# Shaping a nanobody against a P-II nitrogen regulator

The target is a P-II family nitrogen regulator from Methanobacterium. Its site combines a largely polar helical surface with a hydrophobic patch formed by neighbouring strands and loops.

Target sequence: MVENTQLKVIFAIVKVEKASKVLEKAQEAGAEGGTIFYGRGKVKHDKKEFLGMPIEPRKEIMMILIQEKYADQVLQTIRQEGKLDKPGTGLAFVMDVDQVVGLTPYGVDGCNMEEF

Starting nanobody: QVQLVESGGGLVQAGGSLRLSCAASGFDKRGATLAWYRQAPGKEREWVAAIVWGVSYTRYADSVKGRFTISRDNAKNTVYLQMNSLKPEDTAVYYCNVERPVSPFSVENYWGQGTQVTVSA

Co-folded model of the target and the binder:
């Protein structure tokens, strides 16, 4: 029987080419892994504000599924490794997961009373 | 094979100090958290403090903040709990625990046999 464990999802948005190193540290903090996908940041601004300085719009987004018990240690690790307190480096947030399916063979098939 | 061996317990007067040790081996340290729990007679086991092996992250139960410090020595595969300003209510068997999440639903989980701490008035 699976106990009522609250799952969280952590999203972390960093500049392109930064996510793999941050995710590696997140795994050292308790994340088993995650999905990295790409996006573009878009802000409303006048092109003249950026003369001579290219704006890097490309982002990498880490999506990490994690039990609530370990979410803070992973989030703080992401904050530190990604230097997210520094303006312009990225951001991260945590959301509740109401329901999940498709965690096989690494979760659902392996669950039994001895694991909990 | 995982081995968790606690030591450092004993009898101490209120206001005194003890340092507990947990020698921990035989598990994958990547993603692992070592925690101290304690159980007083007739009470449920309660979490005390935790340290993550691979990163700079520690946490403390409110009841021990400012009095207890968790630390580790990677060369000795040992985690310490420095307990200062001990109170009679800290009397319990202290257990070393290692947890390593391997999926959102599965955690490797190991316990030591415990060490007795007794704080006299």
């Amino acid at each position: 029987m699976v106990e009522n464990t609250q799952l969280k999802v952590i999203f972390a948005i960093v500049k392109v080419e930064k996510a793999s190193k941050v995710l590696e540290k997140a795994q050292e903090a308790g994340a088993e892994g995650g999905t990295i996908f790409y996006g573009r940041g878009k802000v409303k601004h006048d092109k003249k504000e950026f003369l001579g300085m290219p704006i890097e719009p490309r982002k990498e987004i880490m999506m990490i599924l994690i039990q609530e018990k370990y979410a803070d240690q992973v989030l703080q690790t992401i904050r530190q490794e990604g230097k997210l307190d520094k303006p312009g480096t990225g951001l991260a947030f945590v959301m509740d997961v109401d329901q999940v399916v498709g965690l096989t063979p690494y979760g659902v098939d392996g669950c039994n009373m001895e694991e909990f | 094979q995982v081995q968790l061996v606690e030591s450092g317990g004993g009898l101490v007067q209120a206001g005194g100090s003890l340092r507990l040790s947990c020698a921990a081996s035989g598990f994958d340290k990547r993603g692992a958290t070592l925690a101290w729990y304690r159980q007083a007679p007739g009470k449920e086991r309660e979490w005390v403090a935790a340290i993550v092996w691979g990163v700079s992250y520690t946490r403390y139960a409110d009841s021990v903040k400012g009095r207890f410090t968790i630390s580790r020595d990677n060369a000795k595969n040992t985690v310490y709990l420095q307990m200062n300003s001990l109170k009679p209510e800290d009397t319990a068997v202290y257990y070393c625990n290692v947890e390593r999440p391997v999926s959102p639903f599965s955690v490797e989980n190991y316990w030591g046999q415990g060490t007795q701490v007794t704080v006299s008035a």

Every structure and binding effect described here is inferred by computation, and none is measured. Numbering runs sequentially along each chain, and residues belong to the nanobody unless marked as the target's. Each round makes replacements in the binding loops (CDR1, CDR2 and CDR3) of the running best, initially the starting nanobody, and is judged against it.

## Round 1: Val55 to Gln, Ser56 to Gln, Ser103 to Arg

What do longer, polar side chains do in CDR2 and CDR3?

Prediction: The variant ranks far worse and finds no reliable pose. Val55 originally rests against target Glu28 and Ala29, and Ser103 against target Tyr106, so larger residues may fit poorly there.

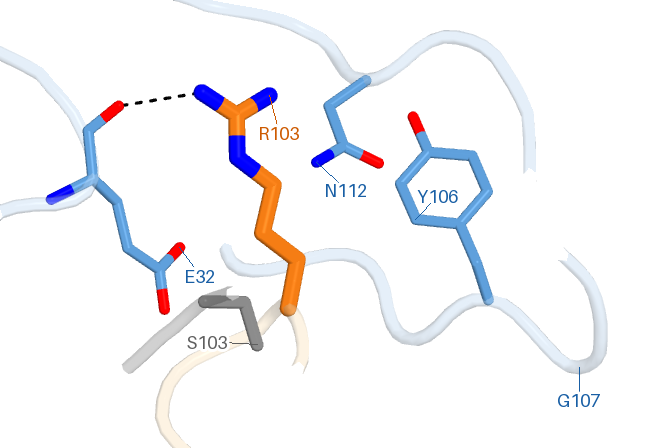
Ser103 to Arg, with the old side chain gray, the new one orange, and target residues including Glu32 and Tyr106 blue. Dashes in these pictures mark polar contacts in a single prediction; the text goes by what most predictions agree on, which may be fewer bonds.

## Round 2: Val52 to Thr, Pro101 to Gln

How does trading nonpolar residues for polar ones in these loops fare?

Prediction: It scores far below the running best, and its placement is uncertain. Val52 normally meets target Ala29 and Gln73, while Pro101 meets target Gly30 and Tyr70. Losing proline's rigid ring may loosen CDR3.

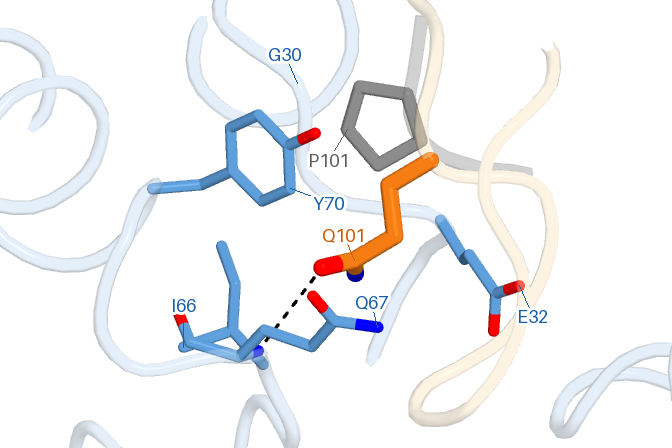
Pro101 to Gln beside target Gly30 and Tyr70.

## Round 3: Ser103 to Ile, Phe105 to Met

What happens when CDR3 gains a branched side chain and exchanges a ring for a flexible chain?

Prediction: The design ranks lower. Ile103 trades target Tyr106 for target Pro105 and a backbone hydrogen bond to target Glu32. Met105 keeps target Leu7 and reaches target Val2, but leaves target Val100 and Leu103, suggesting that phenylalanine covers this patch better.

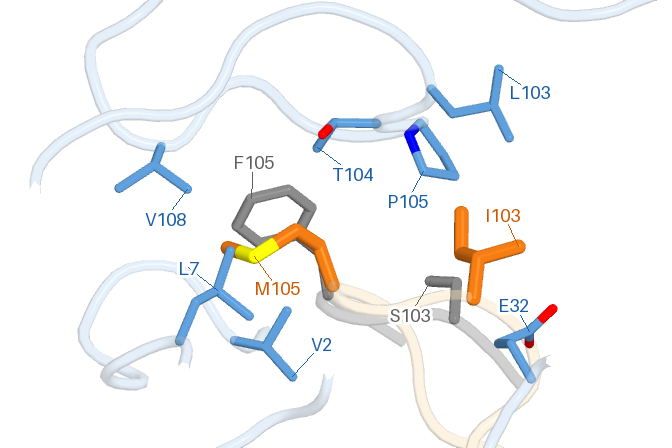
Phe105 to Met and Ser103 to Ile near target Leu7, Glu32 and Pro105.

## Round 4: Tyr57 to His, Val107 to Leu

Where does a smaller CDR2 ring with a longer CDR3 side chain lead?

Prediction: The variant underperforms badly in silico, with no dependable pose. Histidine may be too short to reproduce Tyr57's hydrogen bond to target Asp72, though replacing Val107 against target Tyr70 could also matter.

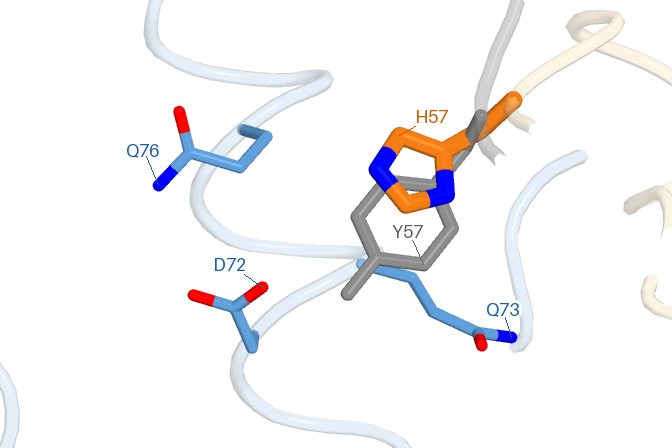
Tyr57 to His beside target Asp72, Gln73 and Gln76.

## Round 5: Thr33 to Val, Pro104 to Leu, Val107 to Asp

What follows when CDR1 sheds a hydroxyl and CDR3 takes on leucine and an acid?

Prediction: The modelled interface improves, and all three replacements enter the running best. Val33 exchanges a hydrogen bond to target Gln73 for packing against target Tyr70. Leu104 keeps proline's contacts with target Leu65 and Leu103 and extends to target Leu7 and Ile66.

Where valine only touches target Tyr70, Asp107 adds hydrogen bonds to target Gln67 and Tyr70 and a salt bridge to target Lys69. Fuller hydrophobic coverage and charge pairing both plausibly help, but their shares cannot be separated.

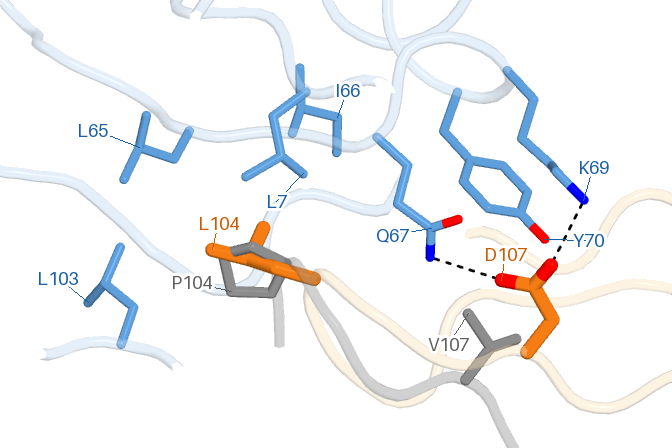
Pro104 to Leu and Val107 to Asp among target Leu7, Leu65, Lys69 and Tyr70.

## Round 6: Val33 to Glu, Ser103 to Tyr

How do an acid in CDR1 and another ring in CDR3 compare?

Prediction: They rank far lower. Tyr103 adds packing against target Glu32 and Tyr106, but Glu33 abandons target Tyr70, and Asp107 loses its bond to target Gln67. An unpaired charge at position 33 may be costly.

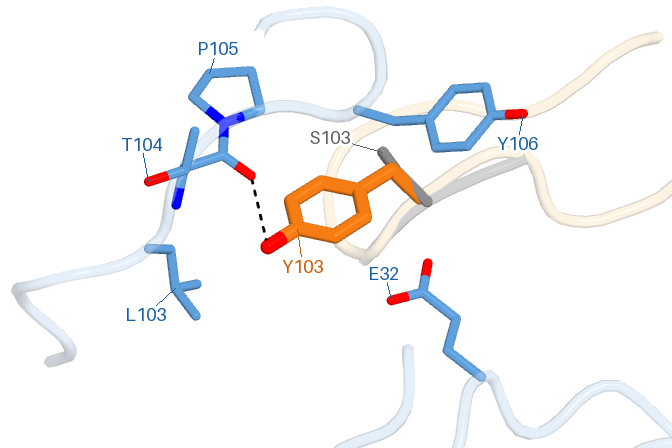
Ser103 to Tyr near target Glu32 and Tyr106.

## Round 7: Arg100 to Tyr, Ser103 to Trp, Phe105 to Met

What if the aromatic residues of CDR3 are rearranged?

Prediction: The design ranks much worse and cannot be placed reliably. Arg100 only grazes target Tyr70, so tryptophan's bulk or the loss of Phe105 from the hydrophobic patch seems a likelier cause.

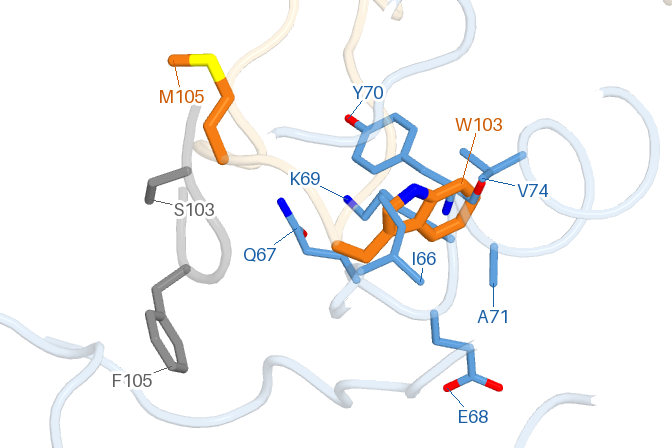
Phe105 to Met and Ser103 to Trp, overlaid on the earlier pose, with target Gln67, Lys69 and Tyr70.

## Round 8: Gly54 to Lys, Ser56 to Asp

What does a pair of opposite charges do in CDR2?

Prediction: This variant scores above the running best and takes its place. Lys54 lies against target Glu28, which glycine hardly reaches, while Asp56 retains the backbone hydrogen bond to target Gln80. Lysine's length and charge may suit that acidic neighbour, although no salt bridge appears between them and Arg59 loses its own to target Asp72.

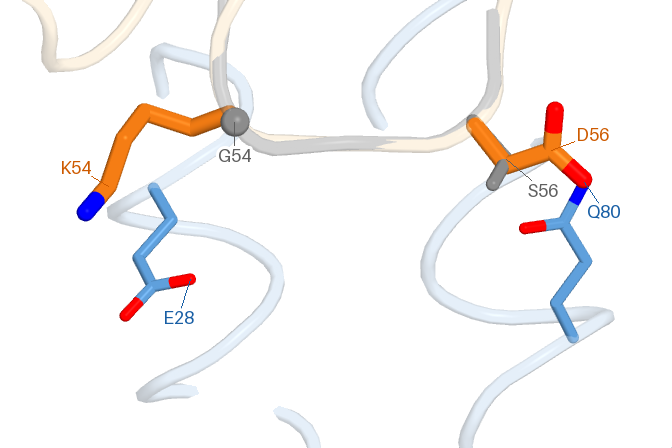
Gly54 to Lys and Ser56 to Asp with target Glu28 and Gln80.

## Round 9: Tyr57 to Glu, Glu99 to Phe, Pro101 to Arg

How does redistributing rings and charges across CDR2 and CDR3 play out?

Prediction: The result ranks far lower, without a trustworthy pose. The replacements remove Tyr57's ring from a target helix, Glu99's charge from target Lys69, and Pro101's compact fit against target Tyr70. Any of these could be responsible.

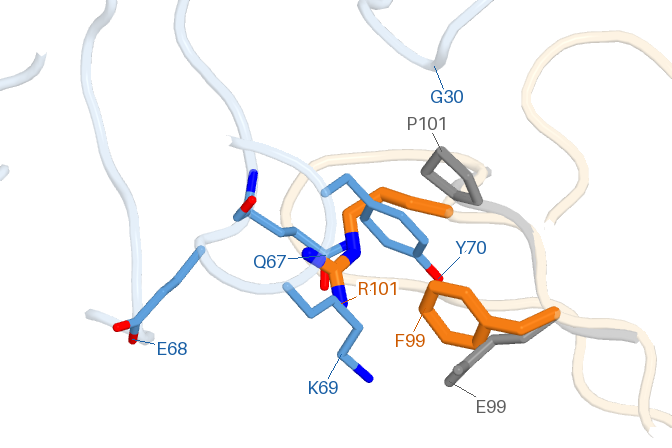
Pro101 to Arg and Glu99 to Phe, overlaid on the earlier pose, near target Gly30, Lys69 and Tyr70.

## Round 10: Val55 to Thr, Asp56 to Ser, Leu104 to Pro

What comes of a threonine in CDR2 alongside two returns to starting residues?

Prediction: The modelled interface deteriorates sharply. Thr55 keeps target Ala29 but loses target Glu28 and Thr77, Ser56 lets go of target Gln80, and Pro104 misses target Leu7 and Ile66. Thinner packing in both loops probably contributes.

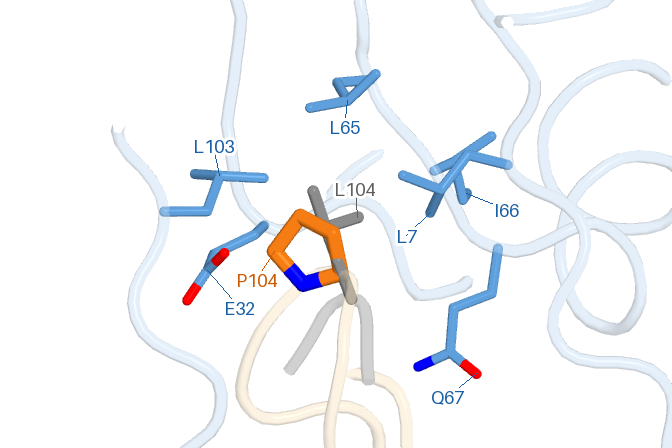
Leu104 to Pro among target Leu7, Leu65, Ile66 and Leu103.

## Round 11: Gly31 to Asn, Tyr57 to Asn, Arg100 to Ser

What if each loop receives a small polar residue?

Prediction: The design scores far below the running best, and its pose is unresolved. A side chain at position 31 may disturb glycine's backbone hydrogen bond to target Glu28, and Asn57 offers much less packing surface than tyrosine.

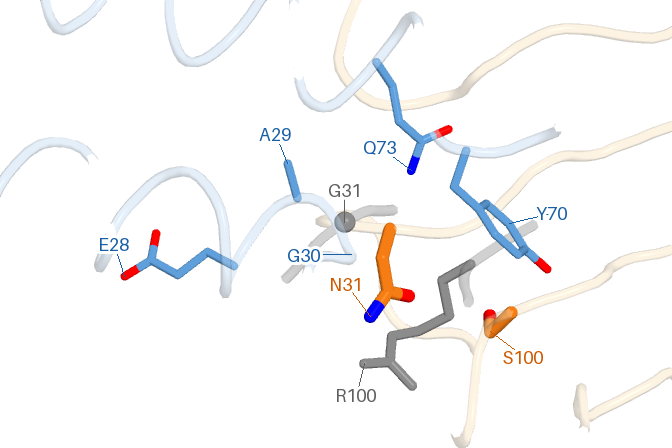
Gly31 to Asn and Arg100 to Ser near target Glu28 and Tyr70.

## Round 12: Arg30 to Tyr, Leu104 to Thr

How does a ring in CDR1 combine with a hydroxyl in CDR3?

Prediction: The pair ranks far worse. Tyr30 sits more fully against target Gln27 and Glu28, and Thr104 hydrogen-bonds to target Glu32. However, position 104 loses target Ile66 and Phe105 loses target Thr5, suggesting that polar bonds cannot stand in for leucine's fit.

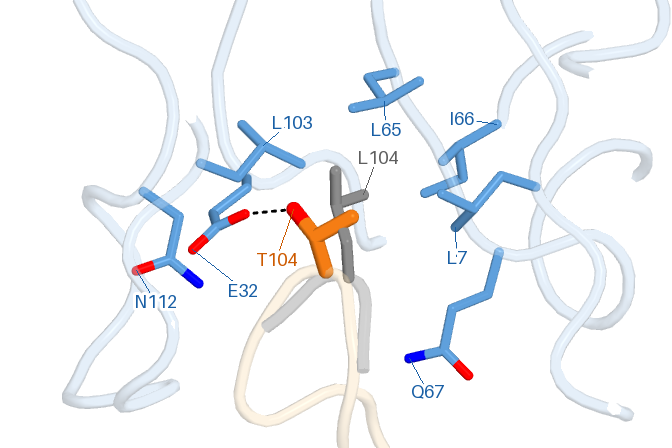
Leu104 to Thr beside target Glu32, Leu65 and Ile66.

## Round 13: Gly31 to Met, Glu99 to Val

What do added hydrophobic residues bring to CDR1 and CDR3?

Prediction: The variant underperforms by a wide margin in silico. Met31 touches target Gly30 but gives up the backbone bond to target Glu28, and Val99 cannot form the salt bridge to target Lys69. Both lost polar links may matter.

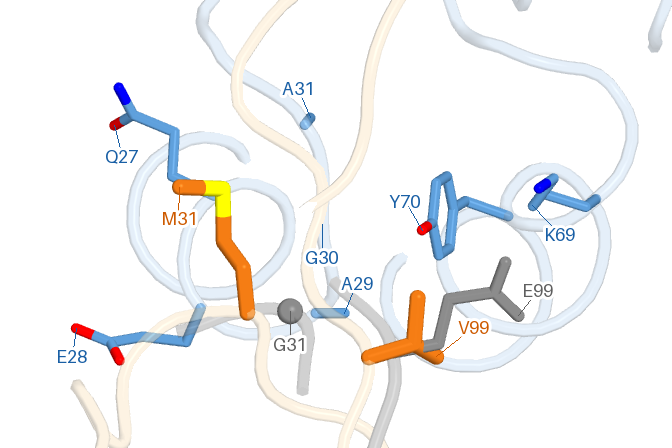
Gly31 to Met and Glu99 to Val with target Glu28, Gly30 and Lys69.

## Round 14: Tyr57 to Phe, Ser103 to Gln

What is the effect of dropping a CDR2 hydroxyl while lengthening a CDR3 side chain?

Prediction: The design ranks much lower. Phe57 still meets target Gln73 and Gln76 but loses target Asp72, while Gln103 keeps its backbone bond to target Gln67. This points to tyrosine's hydroxyl without isolating it, since Val33 and Asp56 also lose contacts.

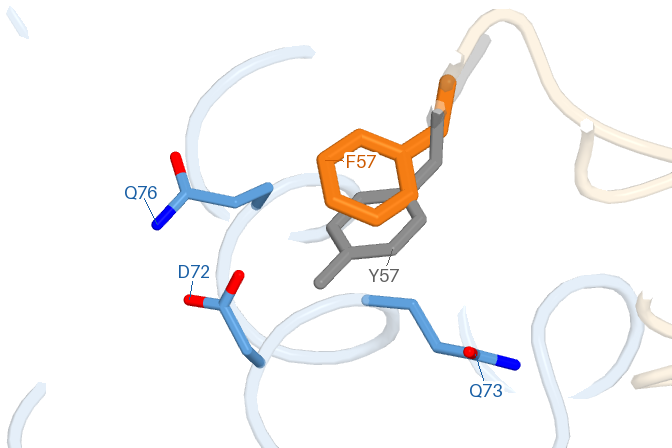
Tyr57 to Phe beside target Asp72, Gln73 and Gln76.

## Round 15: Arg30 to Phe, Asp56 to Leu, Asp107 to Glu

How do greasier CDR1 and CDR2 loops fare with a longer acid in CDR3?

Prediction: The combination ranks worse. Phe30 gains packing against target Gln27 and Glu28, and Leu56 preserves the backbone bond. Glu107 still pairs with target Lys69 but loses the hydrogen bonds to target Gln67 and Tyr70, so length seems to matter alongside charge.

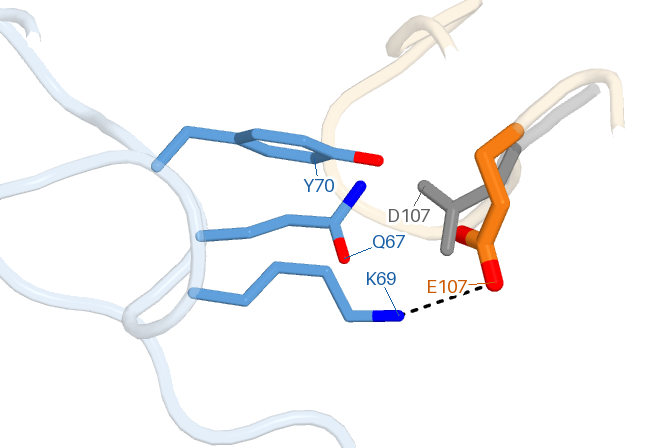
Asp107 to Glu with target Gln67, Lys69 and Tyr70.

## Round 16: Val33 to Thr, Asp56 to Ser

What happens when CDR1 and CDR2 each regain a starting residue?

Prediction: The variant scores below the running best. Thr33 recovers its hydrogen bond to target Gln73 at the expense of packing against target Tyr70. Ser56 holds on to target Gln80, but Ser106 loses a backbone bond to target Gln67. These contacts do not settle which replacement is responsible.

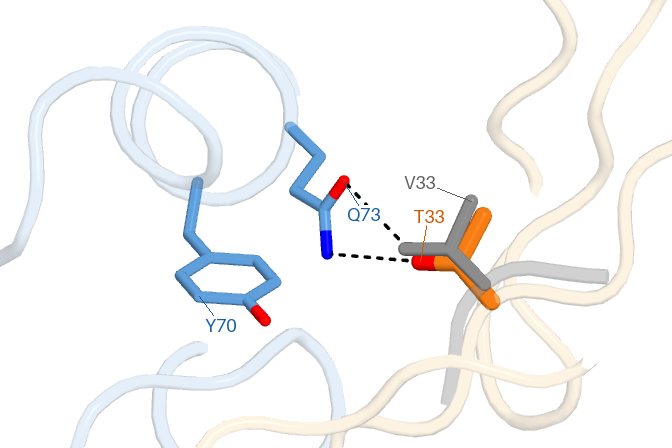
Val33 to Thr near target Tyr70 and Gln73.

## Round 17: Lys54 to Phe, Val55 to Thr, Leu104 to Lys

What if CDR2 takes a ring and a hydroxyl while CDR3 takes a positive charge?

Prediction: The modelled interface deteriorates greatly. Phe54 maintains contact with target Glu28, but Thr55 only brushes the surface. Lys104 forms a salt bridge with target Glu32 while leaving target Leu7, Ile66 and Leu103, apparently a poor trade.

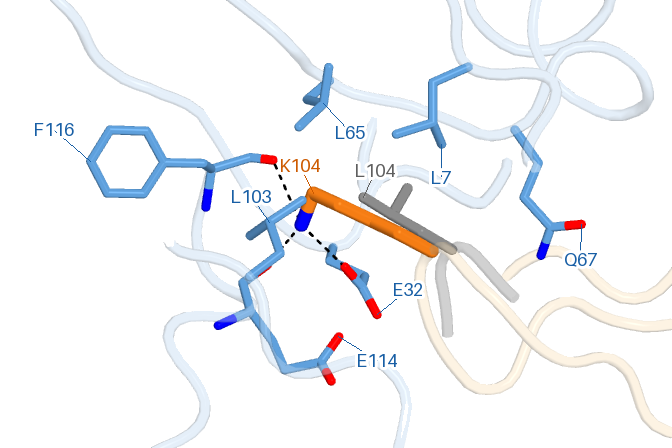
Leu104 to Lys among target Leu7, Glu32, Leu65 and Glu114.

## Round 18: Asp56 to Ser, Leu104 to Pro

How do these CDR2 and CDR3 reversions behave with Val55 left in place?

Prediction: They rank far worse. Ser56 has no stable contact, and Pro104 retains only target Leu103. Round 16 shares the serine yet suffers less, which suggests that losing leucine is the larger cost.

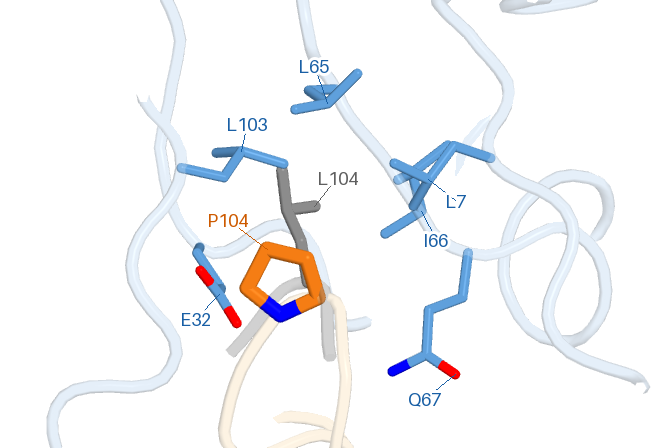
Leu104 to Pro near target Leu7, Leu65 and Leu103.

## Round 19: Val55 to Asp, Glu99 to Phe, Asp107 to Phe

What results when CDR2 gains an acid and two CDR3 acids become rings?

Prediction: The design falls far below the running best, and no convincing pose emerges. Both acidic partners of target Lys69 disappear, and Asp55 may be repelled by target Glu28, where valine previously rests.

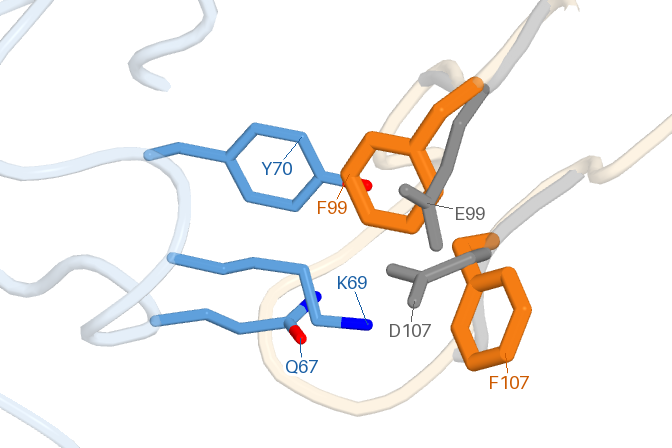
Asp107 to Phe and Glu99 to Phe, overlaid on the earlier pose, with target Gln67, Lys69 and Tyr70.

## What does this target want from a binder?

The overall best is the design from round 8, carrying Thr33 to Val, Gly54 to Lys, Ser56 to Asp, Pro104 to Leu and Val107 to Asp. It ranks far better than the start, and its predicted interface is moderately confident.

Final nanobody: QVQLVESGGGLVQAGGSLRLSCAASGFDKRGAVLAWYRQAPGKEREWVAAIVWKVDYTRYADSVKGRFTISRDNAKNTVYLQMNSLKPEDTAVYYCNVERPVSLFSDENYWGQGTQVTVSA

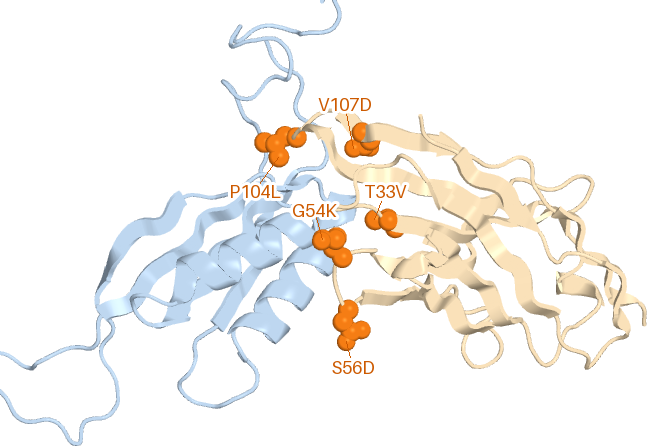
The final complex, with the target pale blue, the nanobody pale orange, and side chains that differ from the start as orange spheres.

Because replacements always come in groups, the preferences at individual positions remain inferences. In CDR3, the predictions favor substantial hydrophobic side chains, Leu104 and Phe105, over the patch formed by target Leu7, Leu65, Ile66, Val100 and Leu103. They also favor the acids Glu99 and Asp107 beside target Lys69, with the short aspartate bonding to target Gln67 and Tyr70 as well. Compact, nonpolar Val33 and Pro101 complete the packing around that tyrosine.

Along the helices, the predictions favor Gly31 for its close backbone approach, Lys54 and Val55 against target Glu28, and Tyr57 with both its ring and its hydroxyl at target Asp72. Positions 56 and 103 bond through their backbones, so their side-chain needs are less clear, although every variant enlarging Ser103 ranks lower.

The predictions disfavor proline or polar residues at position 104, polar substitutes for Val55, replacing Tyr57, and removing the acids that face target Lys69.